Q: One histidine sits among several arginines at this site on an acyltransferase from Actinomycetes. What does a 69-residue minibinder need to fit there?

The target is: MRAWRWTVWAARYLRVRLTSPRVRIAWPVHLGRGVRLHARRGYGRLIIGPRVHIGDGTAIRAHEGTVRIGAGSVLAARVTLNAYLDIRVGVDCLIADECYLIDFDHRIGDLDRPIKDQGIIKSPIEIGDDCWLGTKAIVTRGVHIGRGAVVGAGAVVTRDVPERAIVGGVPARRIGHRAPEGGLNA

The starting binder is: ENEKDEEDEFTYAFEFEGKQYWVVIVGGKAYIYENKDGNLILKKEEDVDAKDEDEIFETAKKLEKEFKQ

Backbone model:
């Protein structure tokens, strides 16, 4: 019966893969309660690598372009990825509760029309591998966060962050750099 | 707006009685799977008429509610 059970399970998995072409989820994966994954018809795509955890209430909106989450990354509770171009999260990242990543802004230059009627400006977001974004961090359009960087809780990141840099505040500024732990082991 | 030749694809996750379920809405159909440690077991499939993001989300919530009764 083992061979027959493996065949049934594989067929069920393949059916999901064939019916869900815009949202690609690799195994294994954990989706929390109330998680919402949306890839807009004709415009958006969502790709989730294996061993990804997506916590309760997290919403990923691929309105246009691609949202990609690298293998082993953890998105905690109530995280929002809001994409009109590209948001890429690398492998083994930790994105804590209530982080918000947005790759577009509304235009504001026409003083004679409501802002909501002026369209948007888009620039991609890239989060390198092994990044930690603290609770309620915000990442704005066009930001590249280098591999191994740490973003403090509540920070608003409006500029690129170098590899292994530690940034914090509003707007976020460099406050440190990661160093090998060998000398700090208590 | 206009569409290419693909349908919107939407996945909504919920928990009920200690088990995880996924509602997948695509191509005018909704599928409810139980996720048993990476094995997706189809529990229900039905036709749905949901065209935009708001309708799709409300449909997923409705299906969760009906499934739990």
């Amino acid at each position: 019966m083992r061979a027959w059970r493996w065949t049934v399970w594989a067929a069920r998995y393949l059916r999901v893969r064939l019916t869900s072409p815009r949202v690609r989820i690799a195994w294994p994966v954990h989706l929390g309660r109330g998680v919402r994954l949306h890839a807009r018809r004709g415009y958006g795509r969502l790709i989730i690598g294996p061993r990804v955890h997506i916590g309760d209430g997290t919403a990923i909106r691929a309105h246009e372009g691609t949202v990609r989450i690298g293998a082993g990354s953890v998105l905690a509770a109530r995280v929002t990825l809001n994409a009109y171009l590209d948001i890429r999260v690398g492998v083994d990242c930790l994105i804590a509760d209530e982080c918000y990543l947005i790759d577009f802004d509304h235009r504001i230059g026409d003083l004679d029309r409501p802002i909501k009627d002026q369209g948007i400006i888009k620039s991609p977001i890239e989060i390198g591998d092994d990044c930690w974004l603290g609770t309620k961090a915000i990442v704005t359009r066009g930001v590249h966060i280098g591999r191994g960087a740490v973003v403090g809780a509540g920070a608003v990141v409006t500029r690129d962050v170098p590899e292994r840099a530690i940034v914090g505040g509003v707007p976020a500024r460099r406050i440190g750099h990661r160093a090998p732990e060998g000398g700090l082991n208590a | 707006e206009n569409e290419k030749d693909e349908e919107d694809e939407f996945t909504y996750a919920f928990e009920f009685e200690g088990k995880q379920y996924w509602v997948v809405i695509v191509g005018g159909k909704a599928y409810i799977y139980e996720n048993k440690d990476g094995n997706l077991i189809l529990k229900k499939e039905e036709d749905v008429d949901a065209k935009d993001e708001d309708e799709i989300f409300e449909t997923a919530k409705k299906l969760e509610k009906e499934f739990k009764q």

A: That histidine is the target's His38. The binder's first strand pairs with the target backbone from Gly34 to Ala39, and the acidic loop before it lies near the target's Arg22, Arg40 and Arg41. All structures and binding effects here are computed predictions, with no experimental measurement behind them. Each variant is compared with the parent, the best design so far.

Q: What does T11I do in the first strand?

A: Predicted affinity increases greatly. The binder's Thr11 pairs its backbone with the target's Leu37 and rests against that residue. Ile11 keeps both contacts and also reaches the target's Leu18, so a nonpolar side chain probably suits this hydrophobic patch better than a hydroxyl. The binder shifts, bringing its Trp22 against Leu18 and breaking its Glu7 salt bridge to the target's Arg41. T11I is carried forward.

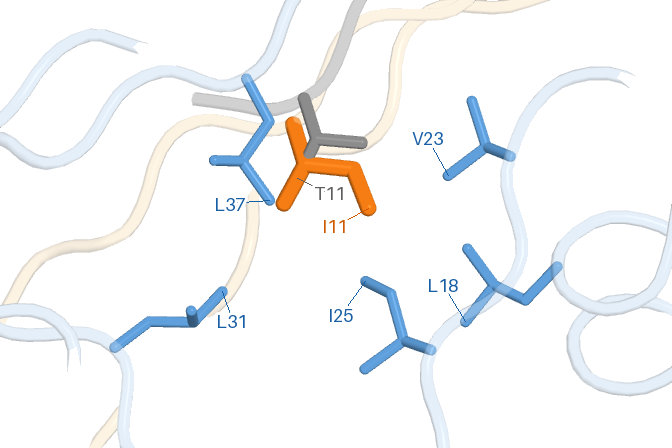
T11I, with the old side chain gray, the new one orange, and the target's Leu18, Val23, Ile25, Leu31 and Leu37 blue. The close-ups each come from a single predicted structure, whose polar contacts are dashed; the text counts only contacts that most of the models share.

Q: And E7N, in the loop?

A: Predicted affinity is about the same, so the parent stays. The binder's Glu7 hydrogen-bonds through its backbone to the target's Arg22, whereas Asn7 only grazes the target's Arg41. A negative charge seems dispensable here.

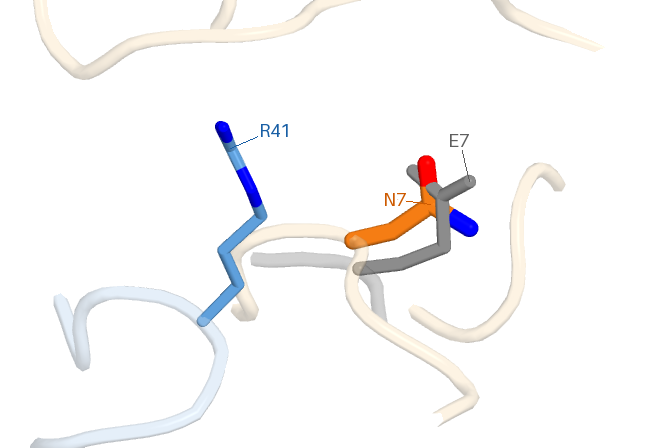
E7N beside the target's Arg41.

Q: What about D8V next door?

A: It brings a large decrease in predicted affinity. The binder's Asp8 hydrogen-bonds to the target's His38 and the backbone of Arg41, and lies against both and Arg40. Valine's side chain cannot form those bonds. The binder repositions, and Val8 meets the target's Arg17, Leu18 and Val23 instead, apparently a poor exchange.

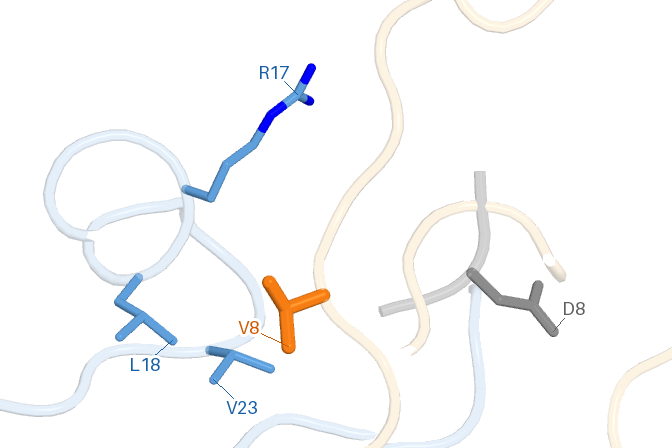
D8V with the target's Arg17, Leu18 and Val23, the old binder overlaid on the new pose.

Q: Does E3D matter?

A: Predicted affinity is essentially unchanged. Neither acid makes lasting contact with the target from this loop position, and the parent keeps Glu3.

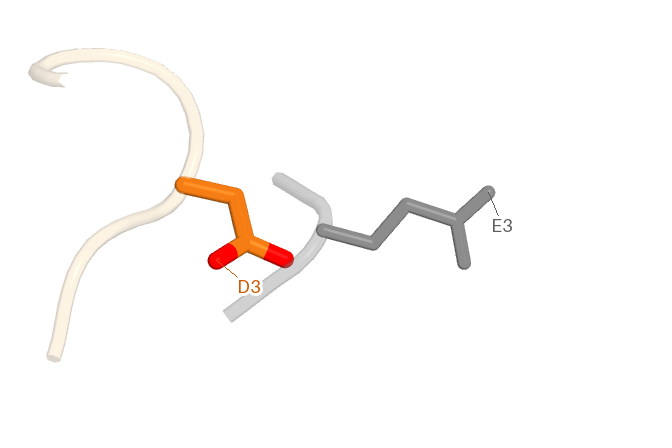
E3D, the old binder overlaid on the new pose, with no target residue near enough to draw.

Q: How does the charge reversal E9K fare?

A: Predicted affinity decreases sharply. In the binder's first strand, Glu9 forms a salt bridge with the target's Arg22, hydrogen-bonds to Ser20, touches Val23 and pairs backbones with Ala39. The Lys9 variant cannot be placed reliably, so its contacts are unknown, but repulsion from Arg22 is a plausible cause.

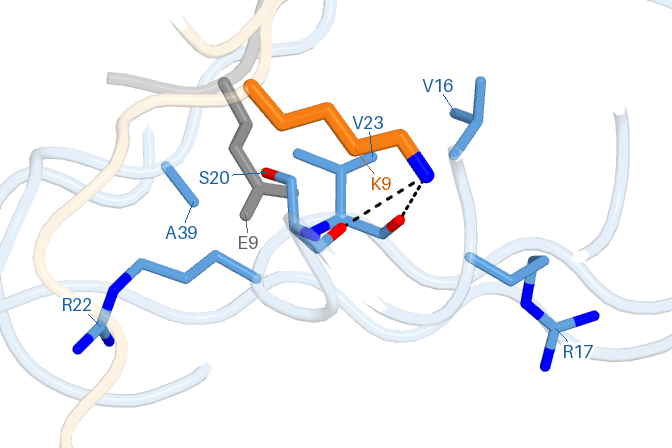
E9K among the target's Val16, Arg17, Ser20, Arg22, Val23 and Ala39.

Q: What happens with D8E?

A: There is a large decrease in predicted affinity. Glu8 retains the charge and the hydrogen bonds to the target's His38 and Arg41, but no longer nestles against His38. The binder's Gln20 also loses its bond to the backbone of the target's Leu31. The extra methylene may spoil a close fit, though these small changes hardly explain the size of the loss.

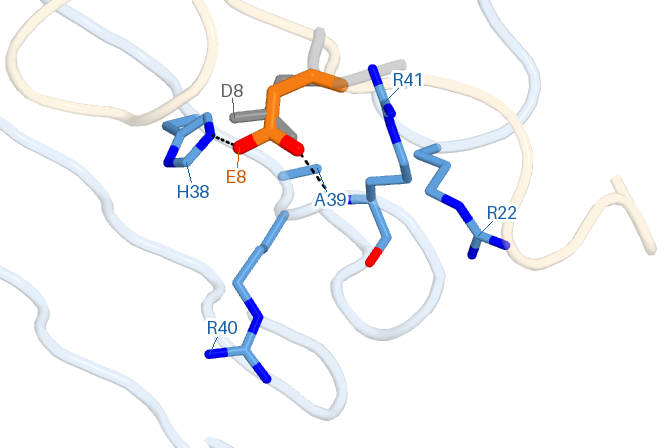
D8E with the target's Arg22, His38, Ala39, Arg40 and Arg41.

Q: And E15Q, farther along the first strand?

A: Predicted affinity decreases greatly. The binder's Glu15 lies against the target's Arg33, and with Gln15 no dependable bound arrangement emerges. Glutamine is similar in size but neutral, which suggests that attraction to the arginine matters even without a modelled salt bridge.

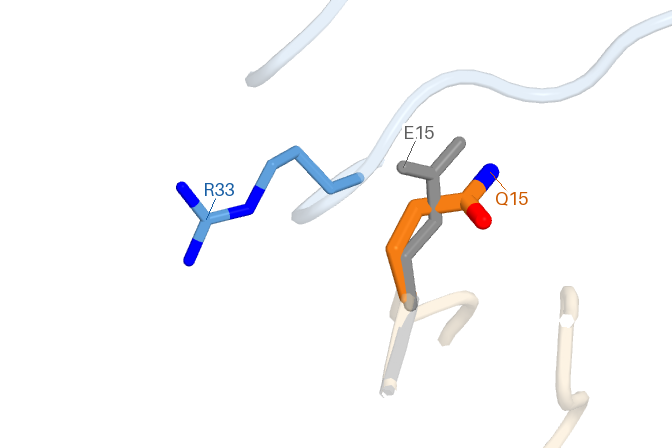
E15Q near the target's Arg33, the variant overlaid on the parent's pose.

Q: What does D8H give?

A: Predicted affinity decreases, though less than with valine or glutamate. The binder's His8 preserves the hydrogen bond to the target's His38 and the packing with His38 and Arg40, but gives up Arg41. As the binder shifts, its Glu7 engages Arg41 through a backbone bond and a salt bridge, perhaps compensating in part.

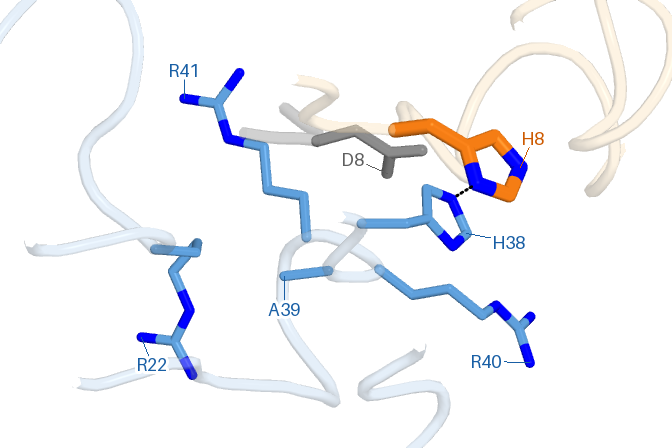
D8H with the target's Arg22, His38, Ala39, Arg40 and Arg41.

Q: How about E1F, at the start of the chain?

A: Predicted affinity holds about level. Neither Glu1 nor Phe1 settles against the target, and the mutation is not kept.

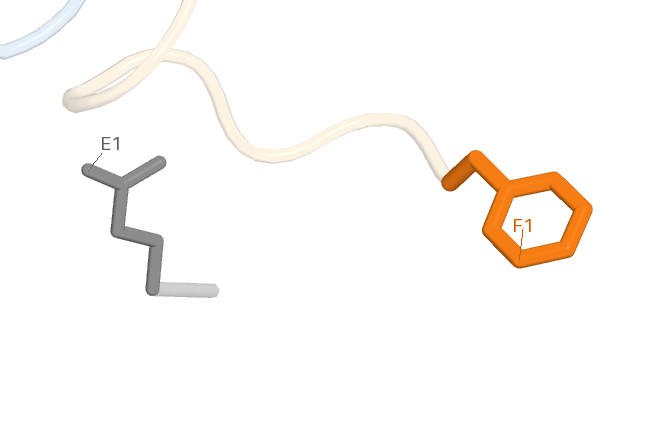
E1F, the old binder overlaid on the new pose, with no target residue in drawing range.

Q: What is the effect of A13Y?

A: A steep decrease in predicted affinity follows. The binder's Ala13, in the first strand, tucks against the target's Leu31 while its backbone bonds to Gly34 and Val35. The tyrosine variant has no trustworthy placement. Its ring is probably too bulky where the two backbones come so close.

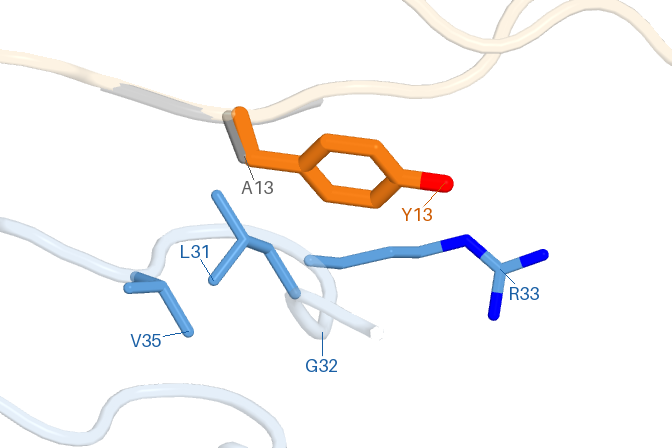
A13Y beside the target's Leu31, Gly32, Arg33 and Val35.

Q: Back in the loop, what does E6D do?

A: Predicted affinity increases. The parent's Glu6 only brushes the target's Arg41 and Gly42. With a shift in pose, Asp6 forms a salt bridge to the target's Arg22, leans on Arg41 and hydrogen-bonds to the Gly42 backbone. The binder's Asp8 also gains a salt bridge to Arg41. The shorter acid seems to place its charge better, and E6D joins T11I in the parent.

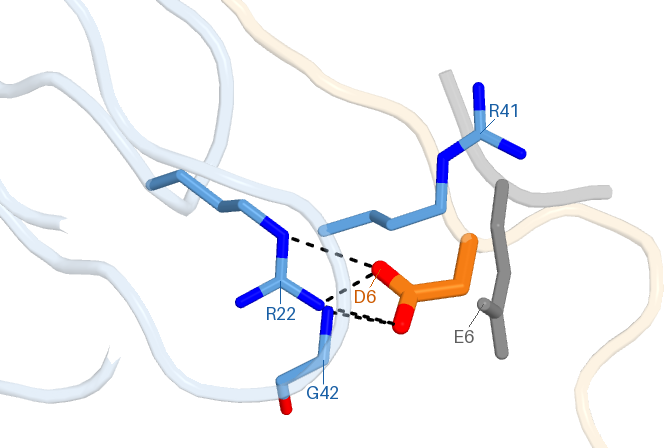
E6D with the target's Arg22, Arg41 and Gly42.

Q: And E7S?

A: This mutation increases predicted affinity and is carried forward. Ser7 makes the same backbone hydrogen bond to the target's Arg22 as Glu7, so the contacts do not explain the gain. Removing a charge between the binder's Asp6 and Asp8 may ease repulsion within the loop, although neutral asparagine brings no gain in the earlier parent.

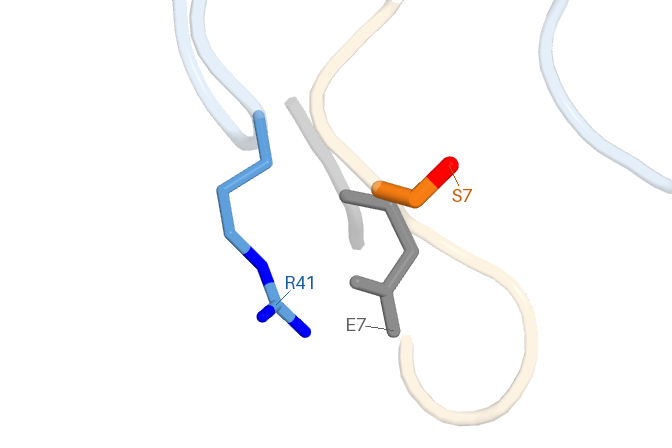
E7S beside the target's Arg41.

Q: What about L42F, in the fourth strand?

A: Predicted affinity decreases, so the parent keeps Leu42. Neither side chain consistently touches the target. The cause is unclear, and could lie in how the binder's own fold accommodates the ring.

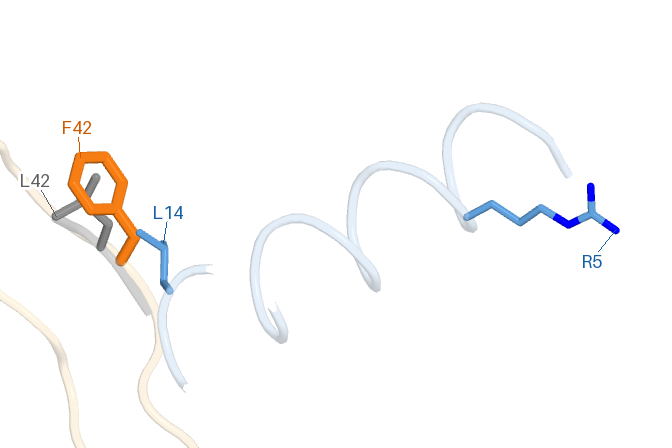
L42F with the target's Arg5 and Leu14.

Q: How does D8S compare with the parent?

A: Its predicted affinity decreases by a wide margin. Ser8 still hydrogen-bonds to the target's His38 and the Arg41 backbone, but lacks aspartate's charge and its packing against His38 and Arg40. Hydrogen bonds alone appear insufficient here.

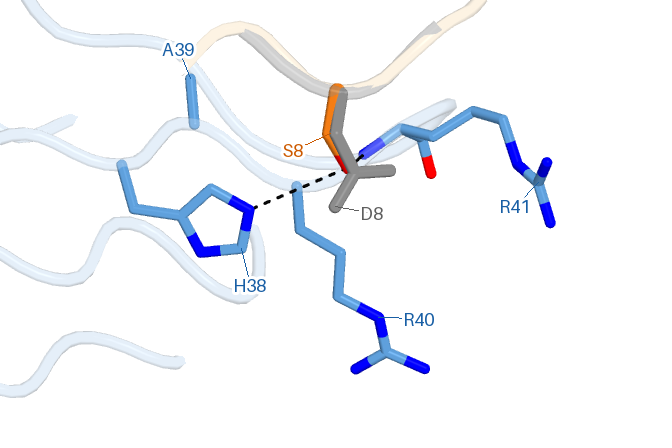
D8S with the target's His38, Ala39, Arg40 and Arg41.

Q: And W22Y, in the second strand?

A: Predicted affinity decreases strongly. The binder's Trp22 covers the target's Ile25, Val29 and Leu31, while the Tyr22 variant has no reliable bound position. A smaller ring with a hydroxyl likely covers this hydrophobic patch less well.

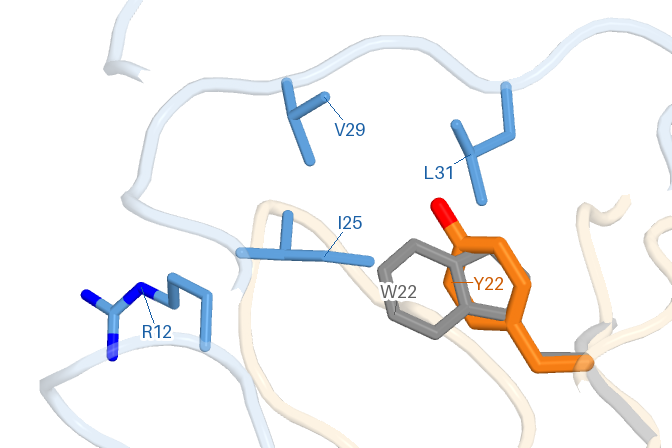
W22Y with the target's Arg12, Ile25, Val29 and Leu31, the variant overlaid on the parent's pose.

Q: Which design comes out best overall?

A: T11I+E6D+E7S does, with a large increase in predicted affinity over the start and a confidently modelled interface.

Its sequence is: ENEKDDSDEFIYAFEFEGKQYWVVIVGGKAYIYENKDGNLILKKEEDVDAKDEDEIFETAKKLEKEFKQ

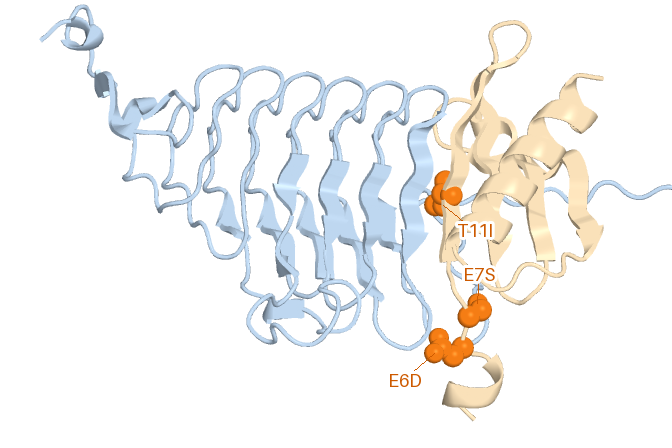
The final complex, target pale blue and binder pale orange, with the side chains of T11I+E6D+E7S as orange spheres.

Q: So what does this target want from a binder?

A: The predictions favor a strand that pairs with the target's backbone through binder positions 9, 11 and 13. Toward the hydrophobic surface, they favor nonpolar Ile11 against the target's Leu37, small Ala13 against Leu31, and broad Trp22 over Ile25, Val29 and Leu31. The binder's Phe10 and Phe57 also rest on the target's Arg36, and its Glu53 forms a salt bridge with Arg61, though no variant tests these.

Toward the arginines, the predictions favor well-placed acids on the binder: Asp6 and Glu9 near the target's Arg22, Glu15 near Arg33, and Asp8 against His38, Arg40 and Arg41. Position 8 seems to need both aspartate's charge and its length, while position 7 does better with serine. They argue against replacing Asp8, reversing the charge at 9, neutralizing 15, adding bulk at 13 or 42, or shrinking the ring at 22.